# Stepwise changes to a minibinder against Encephalitozoon dUTPase

Target, deoxyuridine 5'-triphosphate nucleotidohydrolase (dUTPase): MEEEGFSVKVLDGAKVPELINGVYKLYSNCSGKVDPRCGAKIPAGFMMKIPKRYFGKIQSTRIKKLGGVVDSDYRGEVCVIVYNDSDEEFVYEKGDEIGEMAVCEIITPNIREAGDYDPSL

Starting 65-residue binder: GDDDLVEEFAEFFQISDASAKEVLKRFRQFMKEQGEGLSPEEIFEVLLELVEQYVIEKYQKRQRQ

Predicted starting complex, target first:
């Protein structure tokens, strides 16, 4: 495979993550609710092995956008961590879009002072 | 004991037990120094930030080796 070391298992009945605009749209694997002013995690119905040179970056797309990460050594079901920052109960259903995930690589170039900046380079 | 808390924390935040142990250590220090007056929402946000910070640090260390 071109993406060496990645593997994905989608649980029975779960909606498969969809690649849209460079991120994977994630869907709830259960129905439930999040009380006002409370956090929760919502299972996304899949597990993924991520190679060590990458990590997963997850963001909820419902109620409050909070970040999260999936480390390369995590093997459990991927969940979206959400926070209900309202005074109303947040209700969700199995199959609802709840978040998105990017598989990321970070580089850390050595920043050096080079004199005059030249944008033509 | 403390191992059970580490396992529960690791499962919730989708990180390894080793990472959870270190993040919990940082979180306890943060709460000791700056935890007074924070709302539950603010505390939850700090937890998420500490987890992300640590995972990225660990990732970056692996890339340098």
């Amino acid at each position: 495979m071109e993406e060496e070391g990645f593997s994905v298992k989608v649980l029975d009945g779960a909606k498969v993550p969809e690649l849209i605009n460079g991120v994977y749209k994630l869907y709830s694997n259960c129905s439930g609710k999040v009380d006002p002013r409370c956090g929760a995690k919502i299972p996304a119905g899949f597990m993924m092995k991520i190679p060590k040179r990458y990590f997963g970056k997850i963001q909820s797309t419902r109620i409050k956008k909070l970040g999260g990460v999936v480390d390369s050594d995590y093997r459990g079901e991927v969940c979206v961590i959400v926070y209900n920052d309202s005074d109303e109960e947040f209700v969700y259903e199995k199959g609802d879009e709840i978040g998105e995930m990017a598989v990321c690589e970070i580089i850390t170039p050595n920043i050096r002072e080079a004199g005059d900046y030249d944008p033509s380079l | 004991g403390d191992d059970d808390l580490v396992e529960e924390f690791a499962e919730f935040f989708q990180i390894s037990d080793a990472s959870a142990k270190e993040v919990l250590k940082r979180f306890r220090q943060f709460m000791k120094e700056q935890g007074e007056g924070l709302s539950p929402e603010e505390i939850f946000e700090v937890l998420l930030e500490l987890v992300e910070q640590y995972v990225i640090e660990k990732y970056q260390k692996r890339q340098r080796q």

The site spanned several target strands and adjoining loops. Binder helix 1 and the following loop lay near target K41, Y74 and I81. Helix 3 ran from target K64 across L66 and V69 to F55 and I106.

All structures were computed, and effects on binding were judged from predicted interfaces rather than by experiment. Each step modified the running best and was compared with it.

## 1. E11D

In helix 1, E11 made a backbone hydrogen bond with target K41. The change ranked higher and was kept. D11 retained that bond and added a salt bridge to the lysine, probably because the shorter side chain placed its charge better in this pose.

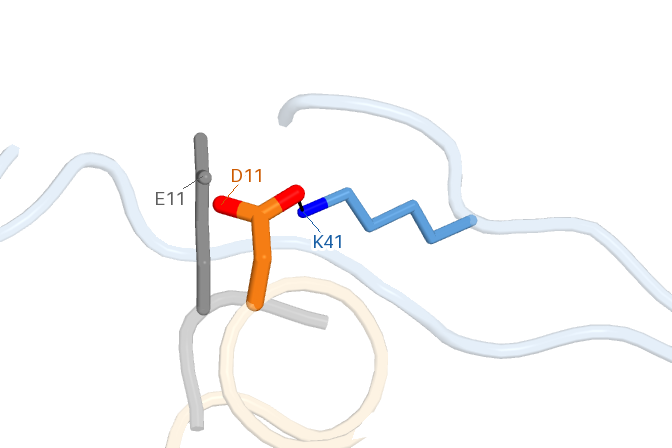
E11D beside target K41, with the old side chain gray, the new one orange and target residues blue. These views use one predicted model apiece and draw its polar contacts as dashes; the description keeps to bonds found in a majority of the models.

## 2. F12S

The neighbouring F12 rested against target A40, K41 and I81. Serine was predicted to be harmful and was discarded. The binder could no longer be placed reliably, suggesting that a small polar group could not replace the ring on this largely nonpolar patch.

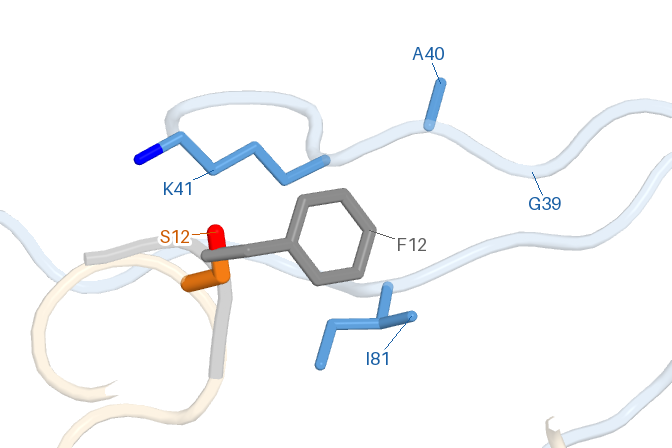
F12S with target G39, A40, K41 and I81.

## 3. P40L, V55N and I56Q

Along helix 3, P40 grazed target Y83, V55 contacted target V69 and D71, and I56 met target F55 and I106. The variant ranked far lower and was dropped. Its placement was uncertain. Polar amides may have suited the hydrophobic surface poorly, although the proline change could also have contributed.

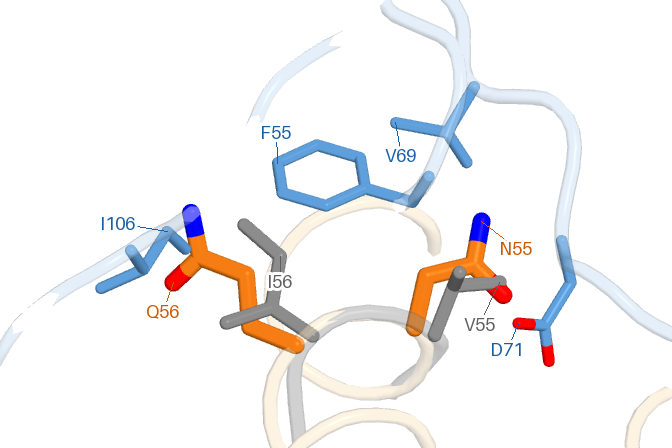
V55N and I56Q overlaid on the earlier pose, with target F55, V69, D71 and I106.

## 4. D11R and F44Y

D11 paired with target K41, while F44 in helix 3 lay against target G39, L66, I81 and Y83. Computed binding went down, and neither change was kept. No dependable pose emerged. Repulsion between arginine and lysine was a plausible cause, as was a hydroxyl in nonpolar surroundings.

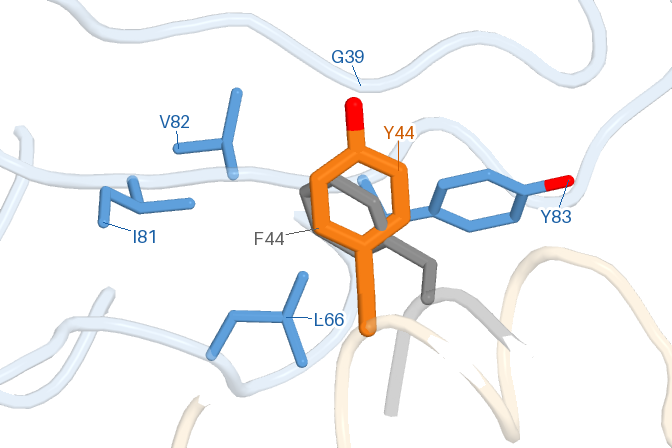
F44Y with target G39, L66, I81, V82 and Y83.

## 5. Q14N, L48V and Y59V

Loop residue Q14 hydrogen-bonded to target Y74 and the C79 backbone. In helix 3, L48 touched target L66 and I81, while Y59 covered target R53, Y54, F55, E105 and I106, bonding to the R53 and I106 backbones. This combination came out ahead in the prediction and became the running best.

N14 bonded to the target backbone at V69 and C79, and its own backbone paired with that of target D71. Binder S16 gained a bond to target D73. V48 reached only target G67 and V59 only target F55, while binder D11 and Q63 lost their bonds to target K41 and K52, respectively. Better loop anchoring may have outweighed these losses, but no change was tested alone.

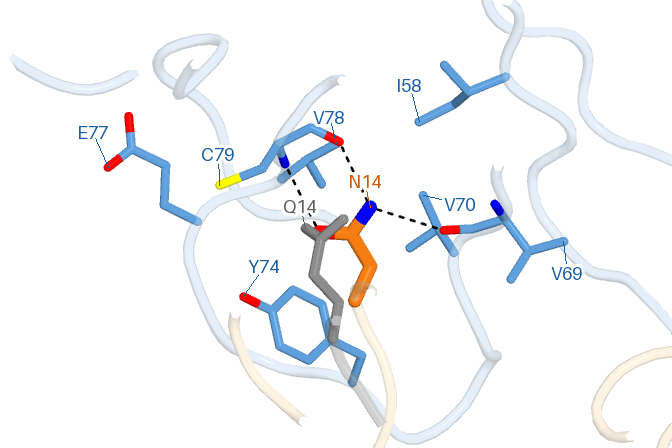
Q14N with target V69, V70, Y74, V78 and C79.

## 6. I15Y and E45Q

Loop residue I15 brushed target V69, D71 and Y74, and E45 in helix 3 formed a salt bridge with target K64. The pair was predicted to be very harmful and was rejected. Q45 held no steady contact, Y15 only skimmed target Y74, and binder N14 lost its bonds to target V69 and D71. Either the missing charge or the disturbed loop could have been responsible.

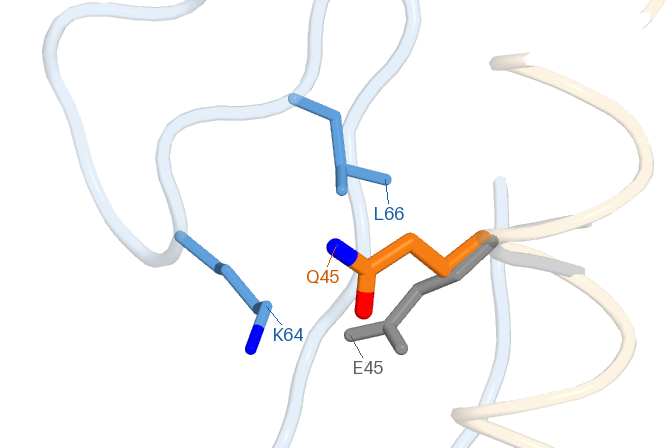
E45Q with target K64 and L66.

## 7. F13H and Q63N

F13 in helix 1 contacted target I81, and Q63, late in helix 3, bonded to the target I106 backbone. Computed binding went up, and both changes were carried forward. These contacts persisted, N63 added a bond to the target R53 backbone, and binder V48 reached target I81. The shorter amide may have fitted the target loop better, though its effect was not isolated.

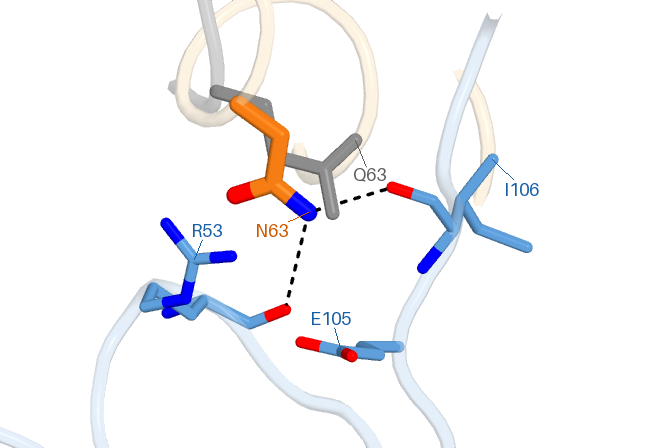
Q63N with target R53, E105 and I106.

## 8. I15R and E52Q

I15 now leaned on target D71, while E52 in helix 3 touched target V69 and formed a salt bridge with target K57. The variant fell far behind in the prediction and was set aside. Its pose was unresolved, perhaps because the ion pair was removed or because arginine fitted the loop poorly.

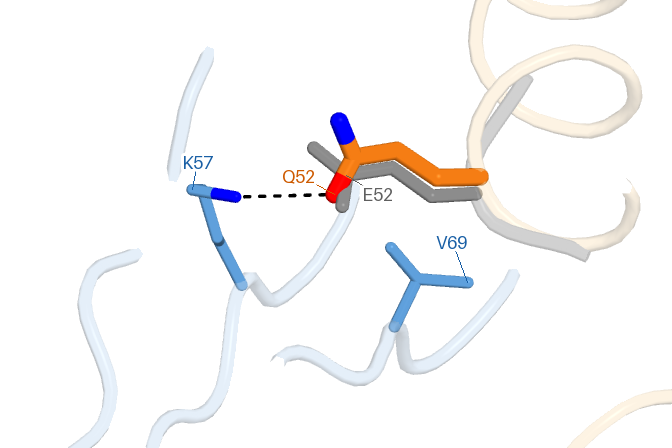
E52Q with target K57 and V69.

## 9. A10G, D11N and I15N

In helix 1, A10 grazed target Y74, and D11 lightly touched target K41, Y74 and C79. I15 lay against target D71. These changes ranked much lower and were not kept. G10 had no steady contact and N11 only brushed target K41, although N15 bonded to target D71. The contacts did not explain so large a drop; glycine may have destabilized the helix.

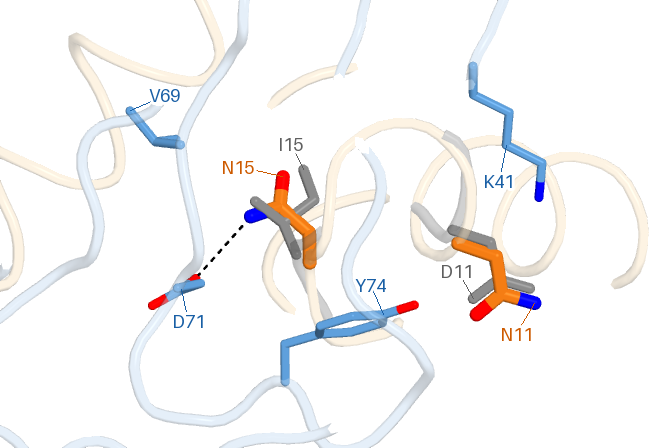
I15N and D11N with target K41, V69, D71 and Y74.

## 10. N14V and I56T

N14 tied the binder loop to the target backbone, and I56 contacted target F55 and I106. Computed binding went down sharply, so the running best stood. T56 kept both partners, but V14 merely rested on target Y74 and C79, and binder F12 and H13 lost target I81. Removal of the amide was the likelier cause.

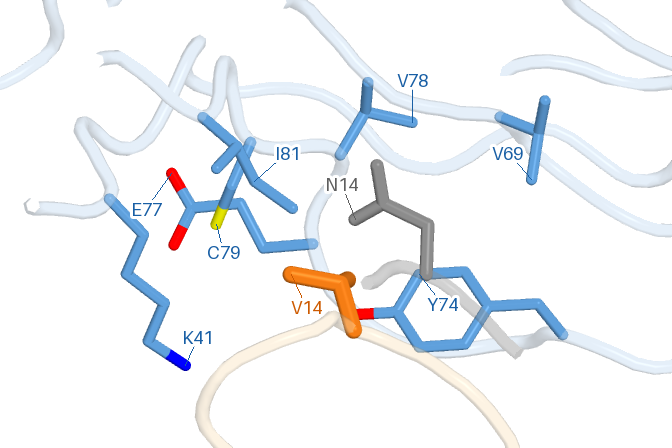
N14V with target V69, Y74, V78, C79 and I81.

## 11. N14F and R62W

N14 bonded to target V69, D71 and C79, and R62 in helix 3 to target S72 and the K52 backbone. Predicted to be strongly harmful, the pair was discarded. F14 touched target I58, V69, Y74, C79 and I81, and W62 touched target K52 and R53. Neither retained its hydrogen bonds, which broader packing apparently could not replace.

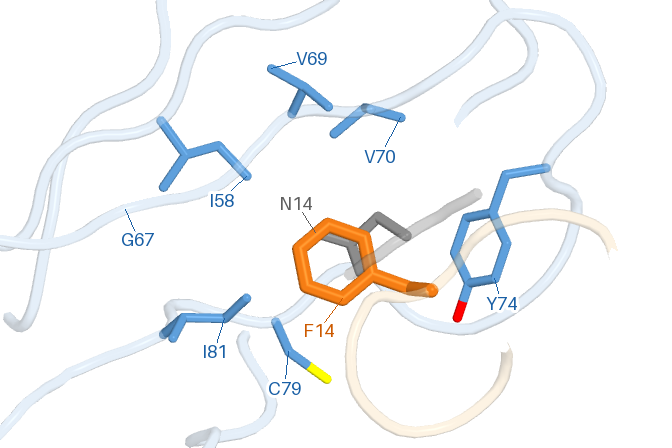
N14F with target I58, V69, Y74, C79 and I81.

## 12. S16Q, E41I and K58M

Loop residue S16 bonded to target D73. In helix 3, E41 paired with target K64 near Y83 and the like-charged D85, and K58 paired with target D71 and D73. The variant ranked far lower and was dropped. It lacked a reliable pose, plausibly because nonpolar side chains could not sustain the salt bridges.

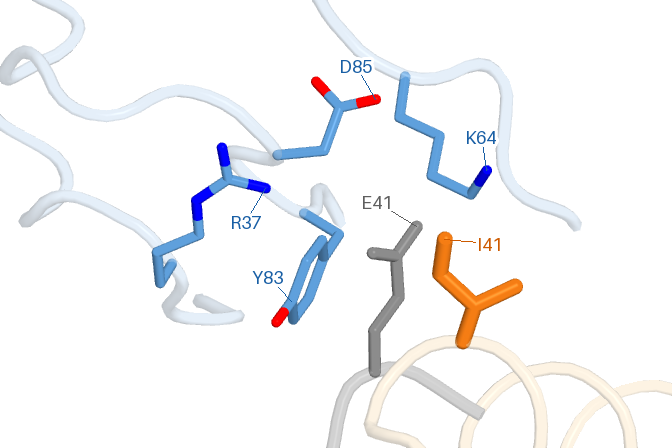
E41I overlaid on the earlier pose, with target R37, K64, Y83 and D85.

## 13. V55I

V55 sat against target F55, V69 and D71. Isoleucine was predicted to be harmless but no better, so valine stayed. I55 kept target F55 and D71 and lost V69, suggesting that a similar branched hydrophobe was tolerated.

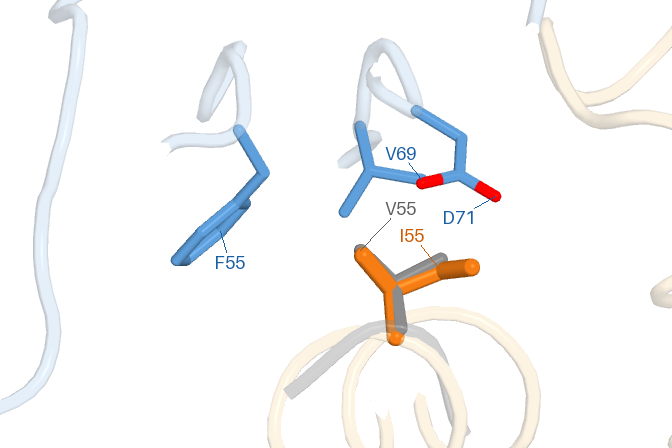
V55I with target F55, V69 and D71.

## 14. N14L

Besides bonding to the target backbone, N14 nestled against target V70, Y74 and V78. Leucine came out behind in the prediction and was rejected. It touched target Y74 and C79 without hydrogen bonds, and binder H13 and V48 lost target I81. Because leucine is roughly asparagine's shape, this single change pointed to the amide as the useful feature.

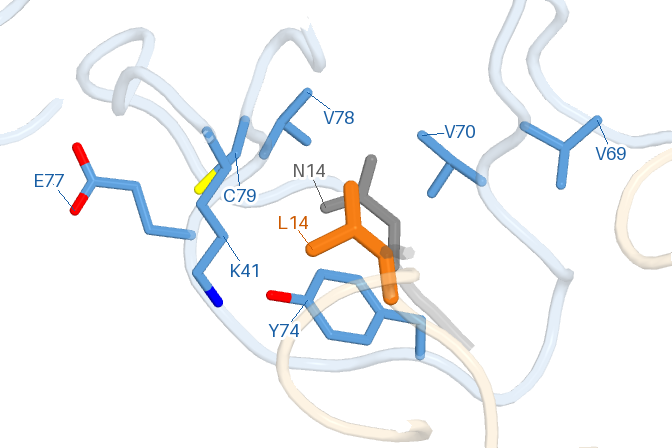
N14L with target V69, V70, Y74, V78 and C79.

## 15. D11E and Q60A

D11 made only glancing contact with target K41, Y74 and C79, while Q60 in helix 3 met target I106 and T108. The pair ranked higher and was carried forward. E11 remained marginal, and A60 kept only target I106, so the contacts did not explain the gain. Aspartate's earlier advantage had possibly lapsed with its salt bridge in step 5.

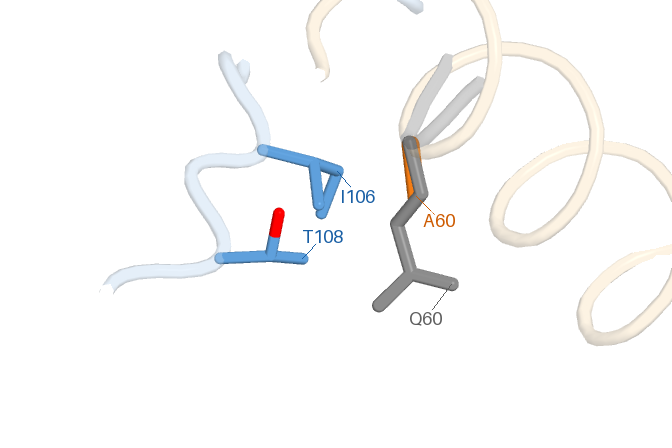
Q60A with target I106 and T108.

## 16. K32R, V46A and R62E

K32 in helix 2 and V46 in helix 3 had no lasting target contacts, whereas R62 bonded to target K52 and S72. Computed binding was about unchanged, and the running best was retained. R32 and A46 stayed off the interface. E62 lost the bonds but still touched target K52, and binder K58 and V59 gained packing against target D71 and Y54, respectively. The arginine's bonds therefore seemed dispensable.

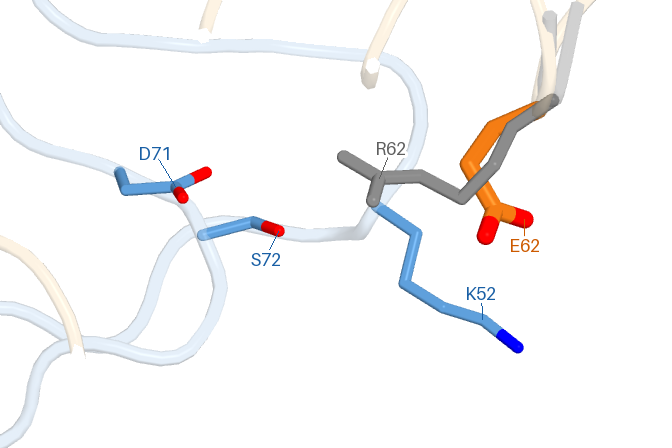
R62E with target K52, D71 and S72.

## Final design and target preferences

The overall best carried F13H, Q14N, L48V, Y59V, Q60A and Q63N. It ranked far higher than the start, with a confidently predicted interface.

Final sequence: GDDDLVEEFAEFHNISDASAKEVLKRFRQFMKEQGEGLSPEEIFEVLVELVEQYVIEKVAKRNRQ

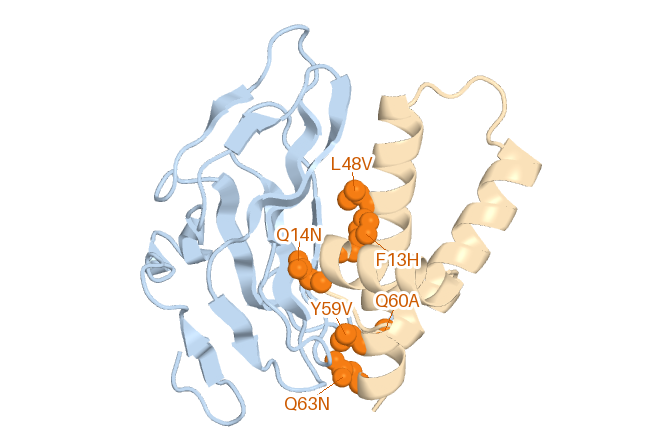
The final complex, with the target pale blue, the binder pale orange and side chains differing from the start as orange spheres.

The predictions favored asparagine at binder position 14, bonding to the target backbone, and phenylalanine at 12, against target A40 and I81. Combined changes suggested, less firmly, keeping binder F44 over target L66 and I81, isoleucine at 15, and branched hydrophobes at 55 and 56 beside target F55. They also supported complementary charges: binder E41 and E45 for target K64, binder E52 for target K57, and binder K58 for target D71 and D73.

Smaller side chains were accommodated at binder positions 48, 59 and 60, asparagine at 63 reached the target backbone, and position 62 appeared tolerant. The predictions argued against hydrophobes at 14, serine at 12, and combinations that neutralized helix 3's salt bridges or made its hydrophobic face polar.